Mutating an antibody Fv against a DUF952 domain-containing protein

The target, a DUF952 domain-containing protein from Chloroflexota: MSDLTFHLVAAEYYRDADRSAPYVPAAFTADGFIHCTDGAGNVAEVANRHYRDDHRMYVVLVIDKARVEPRIVYEDPGRIYPHIYGALNRDAIVDLRPLLRAADGSFLPLVGEPTAG

The starting Fv, numbered sequentially along each chain: VH: EVQLQQFGAELVKPGASVKISCKASGYNFRLSFMDWVKQSHGKSLEWIGDILPLVDFIVYNQKFKGKATLTVDKSSSTAYMELRSLTSEDTAIYYCARSDKRAMDHWGQGTSVTVSS VL: DIVMTQSPSSLSVSAGEKVTMSCKSSQSLFDSIYKRNQLAWYQQKPGQPPKLLISGASTRQSGVPDRFTGSGSGTDFTLTISSVQAEDLAVYYCQNTYDTTLTFGAGTKLELK

A model of the two together, with the target as the first chain:
């Protein structure tokens, strides 16, 4: 089984972040962890629930959990939404995928673009 | 290691367009921003814009919107910049540069564009 | 856009002397999320592309000699060369790496007497 998890981020924020340091999302100070989603098939549902009204382009960081240095904790009963408790070492980000939208602004399912490796 | 290959010169007439290329190697082209920078003779550096190849996310300096168009060919790891409606003010050296860490840590040798009637 | 102002426009010094050049930004470059000042310094020798010297205001790139030091914070930044060598003849540019729109200073030209 793939040991991947997925993180949603506005392309604008990812561009403007300090890429010389471990990745920290904009909400990190408030949340204390990085929100992730297991299963590529779950990503669009999460995006539509939280970001549909945010008109910025969104991208997905593909994260190899085996490479993540901070502690990963599942705090949901379904074990779908791991939390990364710390700034994410960049070598754990193995791919970047676009998250496309339909004409009505809803996010479409994550489609197989180039994966890690 | 990281290499950005540009061709050295283009001579073009006013009103025409030119498309210059930057072939990248030695790093993950899809995951890094490629920046374009203009340097007119005797003048400072001007940032034109950048592109994230995988997701076609482009940010332009407002000054160059409508003048420059950034594209990539992901299969050949090549970035392109097209300059339209050329005037003598477009005569400059144009650099591509990788901005893996927000700063431009690797630069091509530049393409000299000369606009002459 | 963030305006980057460099001074002086040129310096003429003897080999072995210490030089200091200034870069000022029209607004703070301090990134409160990453706790860093987002400023870069570049060296451009004649006929060559720019070369990154310093990122994050003070972090030296690999292979850059120890005589190059970046310092400052907020809106006021300095590049210092502790003992100028002949190969340091160049124009030095600072760059805002904080804003969505990246901007460069006009440069400081370093010449040897």
């Amino acid at each position: 089984m793939s040991d991947l998890t997925f993180h949603l981020v506005a392309a604008e924020y990812y561009r403007d972040a300090d890429r010389s340091a471990p990745y920290v999302p904009a909400a990190f100070t408030a949340d204390g962890f990085i929100h992730c989603t297991d299963g590529a098939g779950n990503v669009a549902e999460v995006a539509n629930r939280h970001y549909r009204d945010d008109h910025r382009m969104y991208v997905v960081l593909v994260i190899d959990k085996a490479r993540v240095e901070p502690r990963i904790v599942y705090e949901d009963p379904g074990r779908i939404y791991p939390h990364i408790y710390g700034a994410l070492n960049r070598d754990a980000i193995v791919d970047l995928r676009p998250l496309l939208r339909a004409a009505d602004g809803s996010f479409l399912p994550l489609v197989g673009e180039p994966t890690a490796g | 290691e990281v290499q950005l290959q540009q061709f050295g010169a283009e001579l073009v007439k006013p009103g025409a367009s030119v498309k210059i290329s930057c072939k990248a190697s030695g790093y993950n082209f899809r995951l890094s921003f490629m920046d374009w920078v203009k340097q007119s003779h005797g003048k400072s550096l001007e940032w034109i814009g950048d592109i994230l190849p995988l997701v076609d996310f482009i940010v332009y300096n407002q000054k160059f919107k409508g003048k420059a168009t950034l594209t990539v060919d992901k299969s050949s790891s090549t970035a392109y910049m097209e300059l339209r409606s050329l005037t003598s003010e477009d005569t400059a050296i144009y650099y591509c540069a990788r901005s893996d860490k927000r700063a431009m840590d690797h630069w091509g040798q530049g393409t000299s564009v000369t606009v002459s009637s | 856009d963030i305006v980057m102002t460099q001074s002086p426009s040129s310096l003429s010094v003897s080999a072995g002397e210490k030089v200091t050049m200034s870069c000022k930004s029209s607004q703070s470059l301090f990134d409160s999320i990453y706790k860093r000042n987002q400023l870069a310094w570049y060296q451009q020798k004649p006929g060559q592309p720019p070369k990154l010297l310093i990122s994050g205001a003070s972090t030296r790139q690999s292979g850059v000699p120890d005589r190059f030091t970046g310092s400052g914070s907020g809106t006021d930044f300095t590049l210092t060369i502790s003992s100028v060598q002949a190969e340091d003849l160049a124009v030095y540019y600072c760059q805002n790496t904080y804003d969505t729109t990246l901007t460069f200073g006009a440069g400081t030209k370093l010449e040897l007497k």

Nothing here is measured in a lab: the structures are predicted, and each effect is judged by how a model rates the interface.

1. What happens when heavy-chain D50E lengthens an acidic side chain in CDR-H2? Computed binding goes down sharply from the starting design, which remains the incumbent. D50 lies against target R15 and forms a salt bridge with it. Glutamate keeps the charge, so its extra length may be the trouble, but the variant cannot be placed reliably on the target and offers no contacts to check.

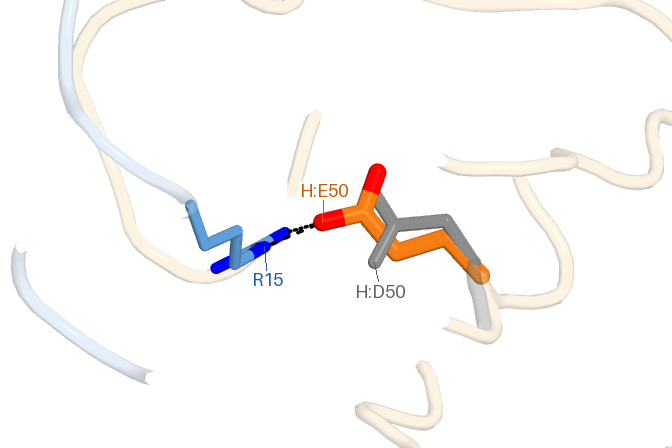
Heavy-chain D50E beside target R15, with the old side chain in gray, the new one in orange and the target in blue. Each close-up shows one of several predicted models, with close polar atoms joined by dashes; the text follows the consensus of the predictions, so the two can differ.

2. How does heavy-chain K101G, which removes a CDR-H3 side chain, fare? It is a predicted gain, and this variant becomes the incumbent. The lysine rests against target R19 and S20, whereas glycine hydrogen-bonds to R19 through its backbone. Heavy-chain R102 also comes to touch target A17 and sits near the like charge of R19. Glycine's flexibility may let the loop settle more closely against the target.

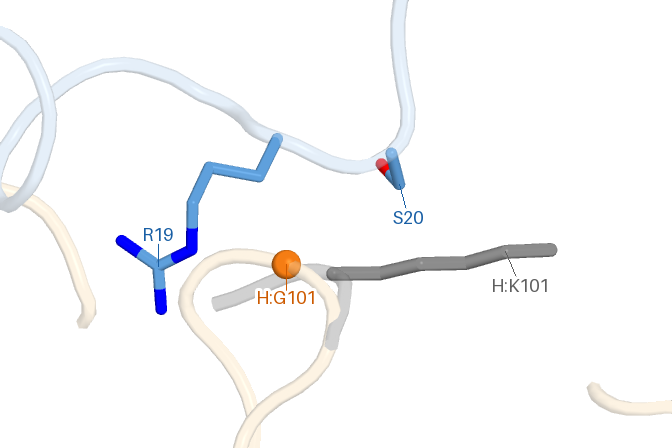
Heavy-chain K101G with target R19 and S20.

3. What does light-chain Y34F do by taking a hydroxyl out of CDR-L1? The variant scores far below the incumbent. Phenylalanine still meets target A17, D18 and V24, but loses tyrosine's contact with A21 and its hydrogen bond to the V24 backbone. Heavy-chain S99 and G101 also lose their hydrogen bonds to target R19, although new contacts form elsewhere. The hydroxyl probably helps position the Fv on this target loop.

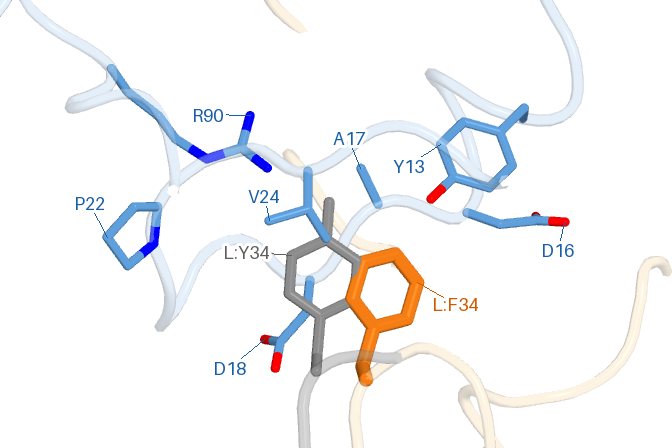
Light-chain Y34F among target residues including A17, D18 and V24.

4. How does an aromatic ring compare with an amide in light-chain Q38F? It brings a large predicted loss. This CDR-L1 glutamine both touches and hydrogen-bonds to target D18, while phenylalanine only touches it. The hydrogen bonds from light-chain R36 to target S20 and from heavy-chain G101 to target R19 disappear too. A nonpolar ring is likely a poor partner for the aspartate's charge.

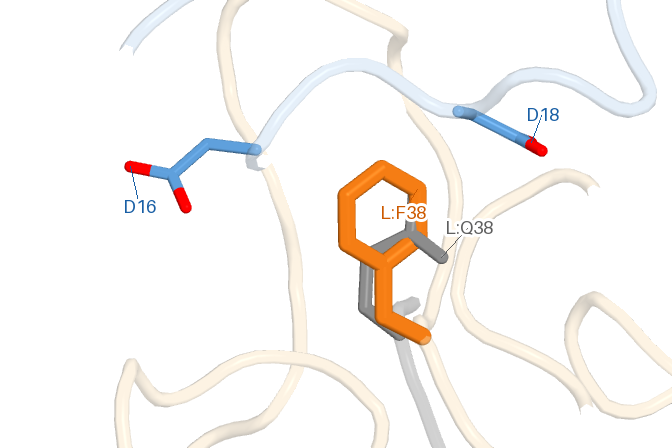
Light-chain Q38F near target D16 and D18.

5. What follows when heavy-chain F57V shrinks a hydrophobic residue in CDR-H2? The mutation is predicted to be very harmful. The ring spans target A11, E12 and R15 on a helix and M57 on a strand, but valine reaches only M57. Heavy-chain V55 also loses touch with target M57 and V59. Bridging helix and strand seems to take a broad side chain.

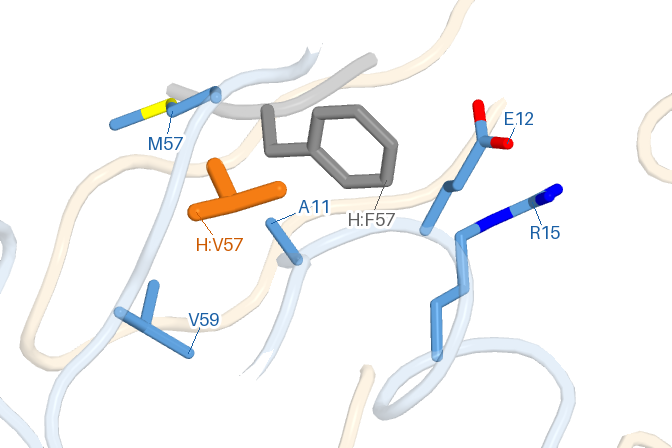
Heavy-chain F57V with target A11, E12, R15, M57 and V59.

6. What is the effect of heavy-chain L52Y, which adds bulk to CDR-H2? Computed binding falls steeply. Leucine only grazes target L96, and the tyrosine variant has no dependable modelled position. The larger ring may crowd the interface, though there are no contacts to confirm this.

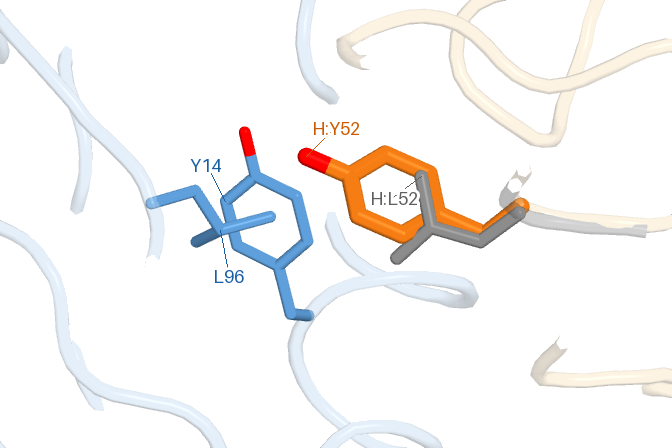
Heavy-chain L52Y, laid onto the earlier design's pose, with target Y14 and L96.

7. How does heavy-chain D50E behave now that K101G is present in the same chain? It scores below the incumbent. Like aspartate, the glutamate lies against target R15 and forms the salt bridge, but light-chain T100 loses its hydrogen bond to target D16. Predicted losses in both backgrounds suggest that length matters here as well as charge.

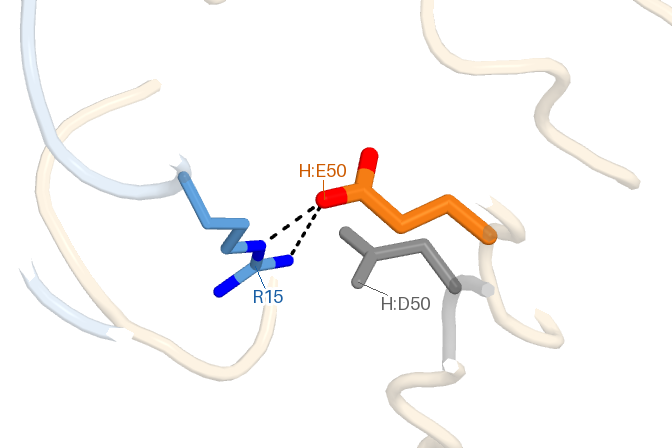
Heavy-chain D50E next to target R15.

8. What comes of trimming a CDR-H2 leucine with heavy-chain L54A? The result is a large predicted gain, and the mutation joins heavy-chain K101G in the incumbent. Leucine presses against target strand residues L96, R97 and P98, whereas alanine just brushes L96 and P98. Meanwhile, heavy-chain L52 gains contact with target Y14, and heavy-chain V55 with target L96. The leucine may act as a spacer whose removal lets its neighbours fit more snugly.

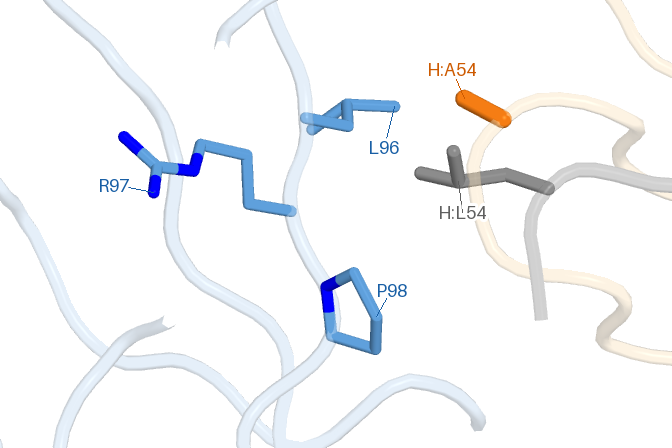
Heavy-chain L54A with target L96, R97 and P98.

9. How does the interface respond when heavy-chain F33Y adds a hydroxyl in CDR-H1? Computed binding goes down. Either ring sits against target R15 and R19, but with tyrosine, heavy-chain L52 no longer meets target Y14. The hydroxyl gains no hydrogen bond to the target and may disturb the packing nearby.

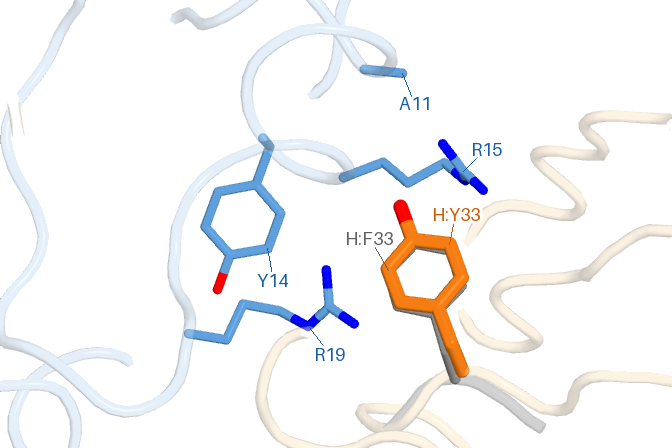
Heavy-chain F33Y among target A11, Y14, R15 and R19.

10. What does removing a CDR-H3 charge with heavy-chain D100G do? It is predicted to be harmless but no help, so the incumbent stays. Aspartate and glycine alike make only glancing contact with target R19 and S20, which suggests that this side chain contributes little.

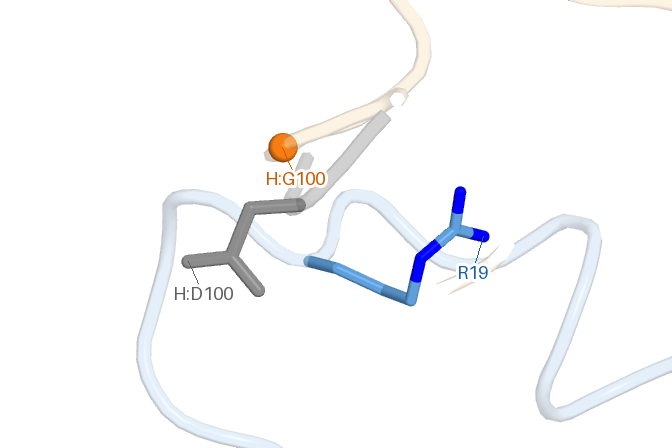
Heavy-chain D100G near target R19.

11. What happens when heavy-chain R102P puts a proline into CDR-H3? The variant scores about level with the incumbent and is not kept. Arginine hydrogen-bonds to the backbone of target R15 and D16, forms a salt bridge with D16, and lies along D16, A17 and D18. Proline retains only the D18 contact. Because the arginine also sits near positively charged target R15 and R19, its attractions and repulsions may roughly cancel.

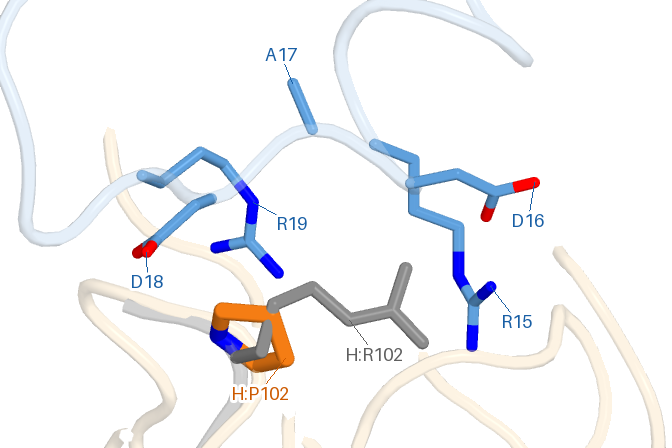
Heavy-chain R102P beside target residues R15 through R19.

12. How does heavy-chain R102K, which keeps the positive charge, compare? Computed binding hardly moves, and the incumbent stands. Of arginine's contacts, lysine preserves only the packing against target D16, and heavy-chain G101 loses its backbone hydrogen bond to target R19. With lysine and proline both tolerated, this position appears less important than its contacts suggest.

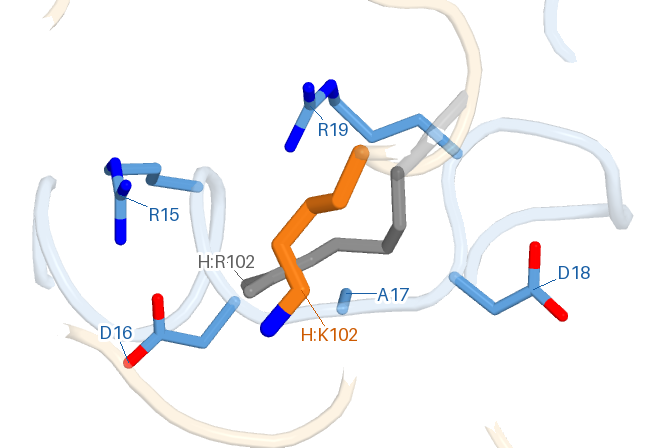
Heavy-chain R102K beside target residues R15 through R19.

13. What does light-chain R36T change by placing a short polar residue in CDR-L1? There is no clear predicted gain or loss, so arginine is retained. Its salt bridge to target D18 and hydrogen bond to S20 give way to a threonine hydrogen bond with D18. A neutral polar partner may serve that aspartate well enough.

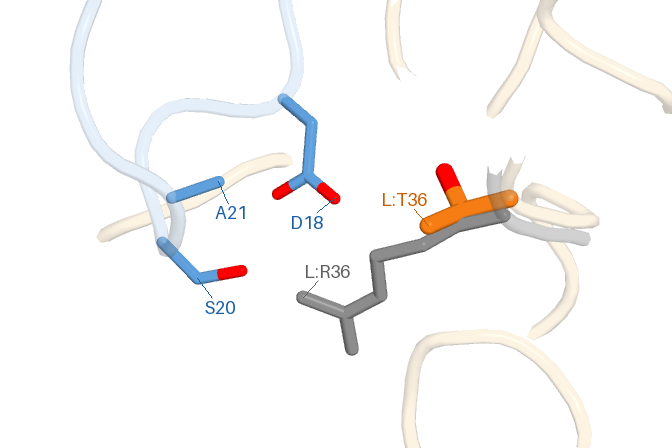
Light-chain R36T with target D18, S20 and A21.

14. How does a larger ring fare in heavy-chain F33W? It is predicted to be harmful. Tryptophan keeps phenylalanine's contacts with target R15 and R19, but heavy-chain G101 loses its backbone hydrogen bond to R19, and heavy-chain R102 is no longer close to that arginine. As with tyrosine, added bulk seems to unsettle neighbouring contacts.

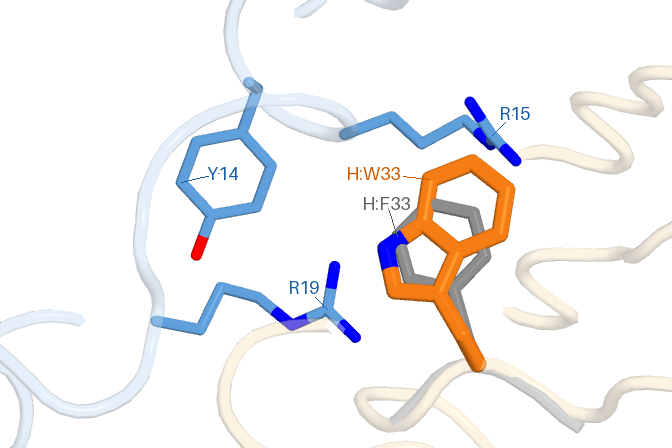
Heavy-chain F33W with target Y14, R15 and R19.

15. What results when heavy-chain V55A shortens a CDR-H2 side chain? Computed binding stays about the same, and the incumbent is kept. Valine touches target M57, V59, L96, R97 and P98, while alanine reaches only P98. Heavy-chain L52 loses target Y14, but heavy-chain A54 now rests against target L96. That may compensate in part, though the contacts do not fully explain the tolerance.

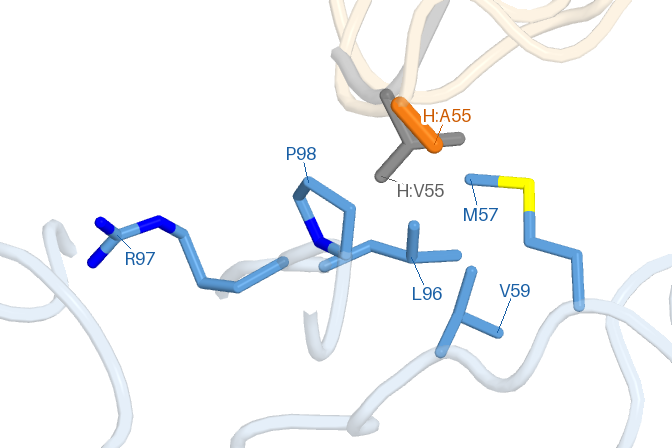
Heavy-chain V55A with target M57, V59, L96, R97 and P98.

The best design carries heavy-chain K101G and L54A, and its predicted binding is far above that of the start: VH: EVQLQQFGAELVKPGASVKISCKASGYNFRLSFMDWVKQSHGKSLEWIGDILPAVDFIVYNQKFKGKATLTVDKSSSTAYMELRSLTSEDTAIYYCARSDGRAMDHWGQGTSVTVSS VL: DIVMTQSPSSLSVSAGEKVTMSCKSSQSLFDSIYKRNQLAWYQQKPGQPPKLLISGASTRQSGVPDRFTGSGSGTDFTLTISSVQAEDLAVYYCQNTYDTTLTFGAGTKLELK

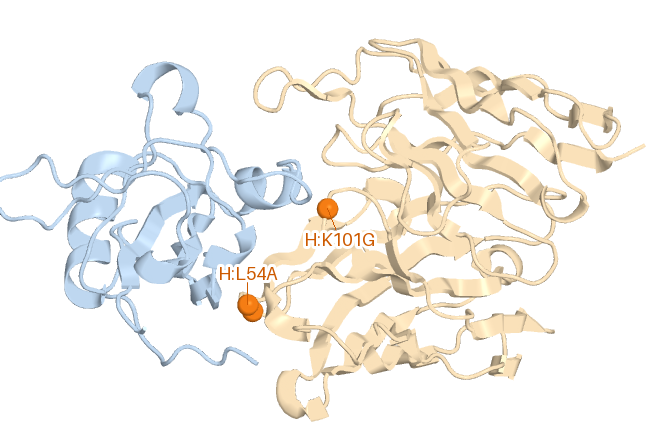
The final complex, with the target in pale blue, the binder in pale orange and the changes at heavy-chain L54A and K101G as orange spheres.

The predictions favor a binder that surrounds target R15 with closely fitted side chains. These include a short acid at heavy-chain 50, a broad ring at heavy-chain 57, and phenylalanine at heavy-chain 33, which also meets target R19. Along the target strand from D95 to P98, they favor a small residue at heavy-chain 54, with heavy-chain L31 and V55 supplying hydrophobic contact.

On the target loop from A17 to V24, the predictions favor hydrogen bonds. Light-chain Y34 offers its hydroxyl to the target V24 backbone, light-chain Q38 offers its amide to target D18, and glycine at heavy-chain 101 offers its backbone to target R19. Heavy-chain 55, 100 and 102 and light-chain 36 tolerate the individual mutations tried.

The changes predicted to be worth avoiding are a longer acid at heavy-chain 50, more bulk at heavy-chain 33 or 52, a small side chain at heavy-chain 57, and loss of the polar groups at light-chain 34 and 38.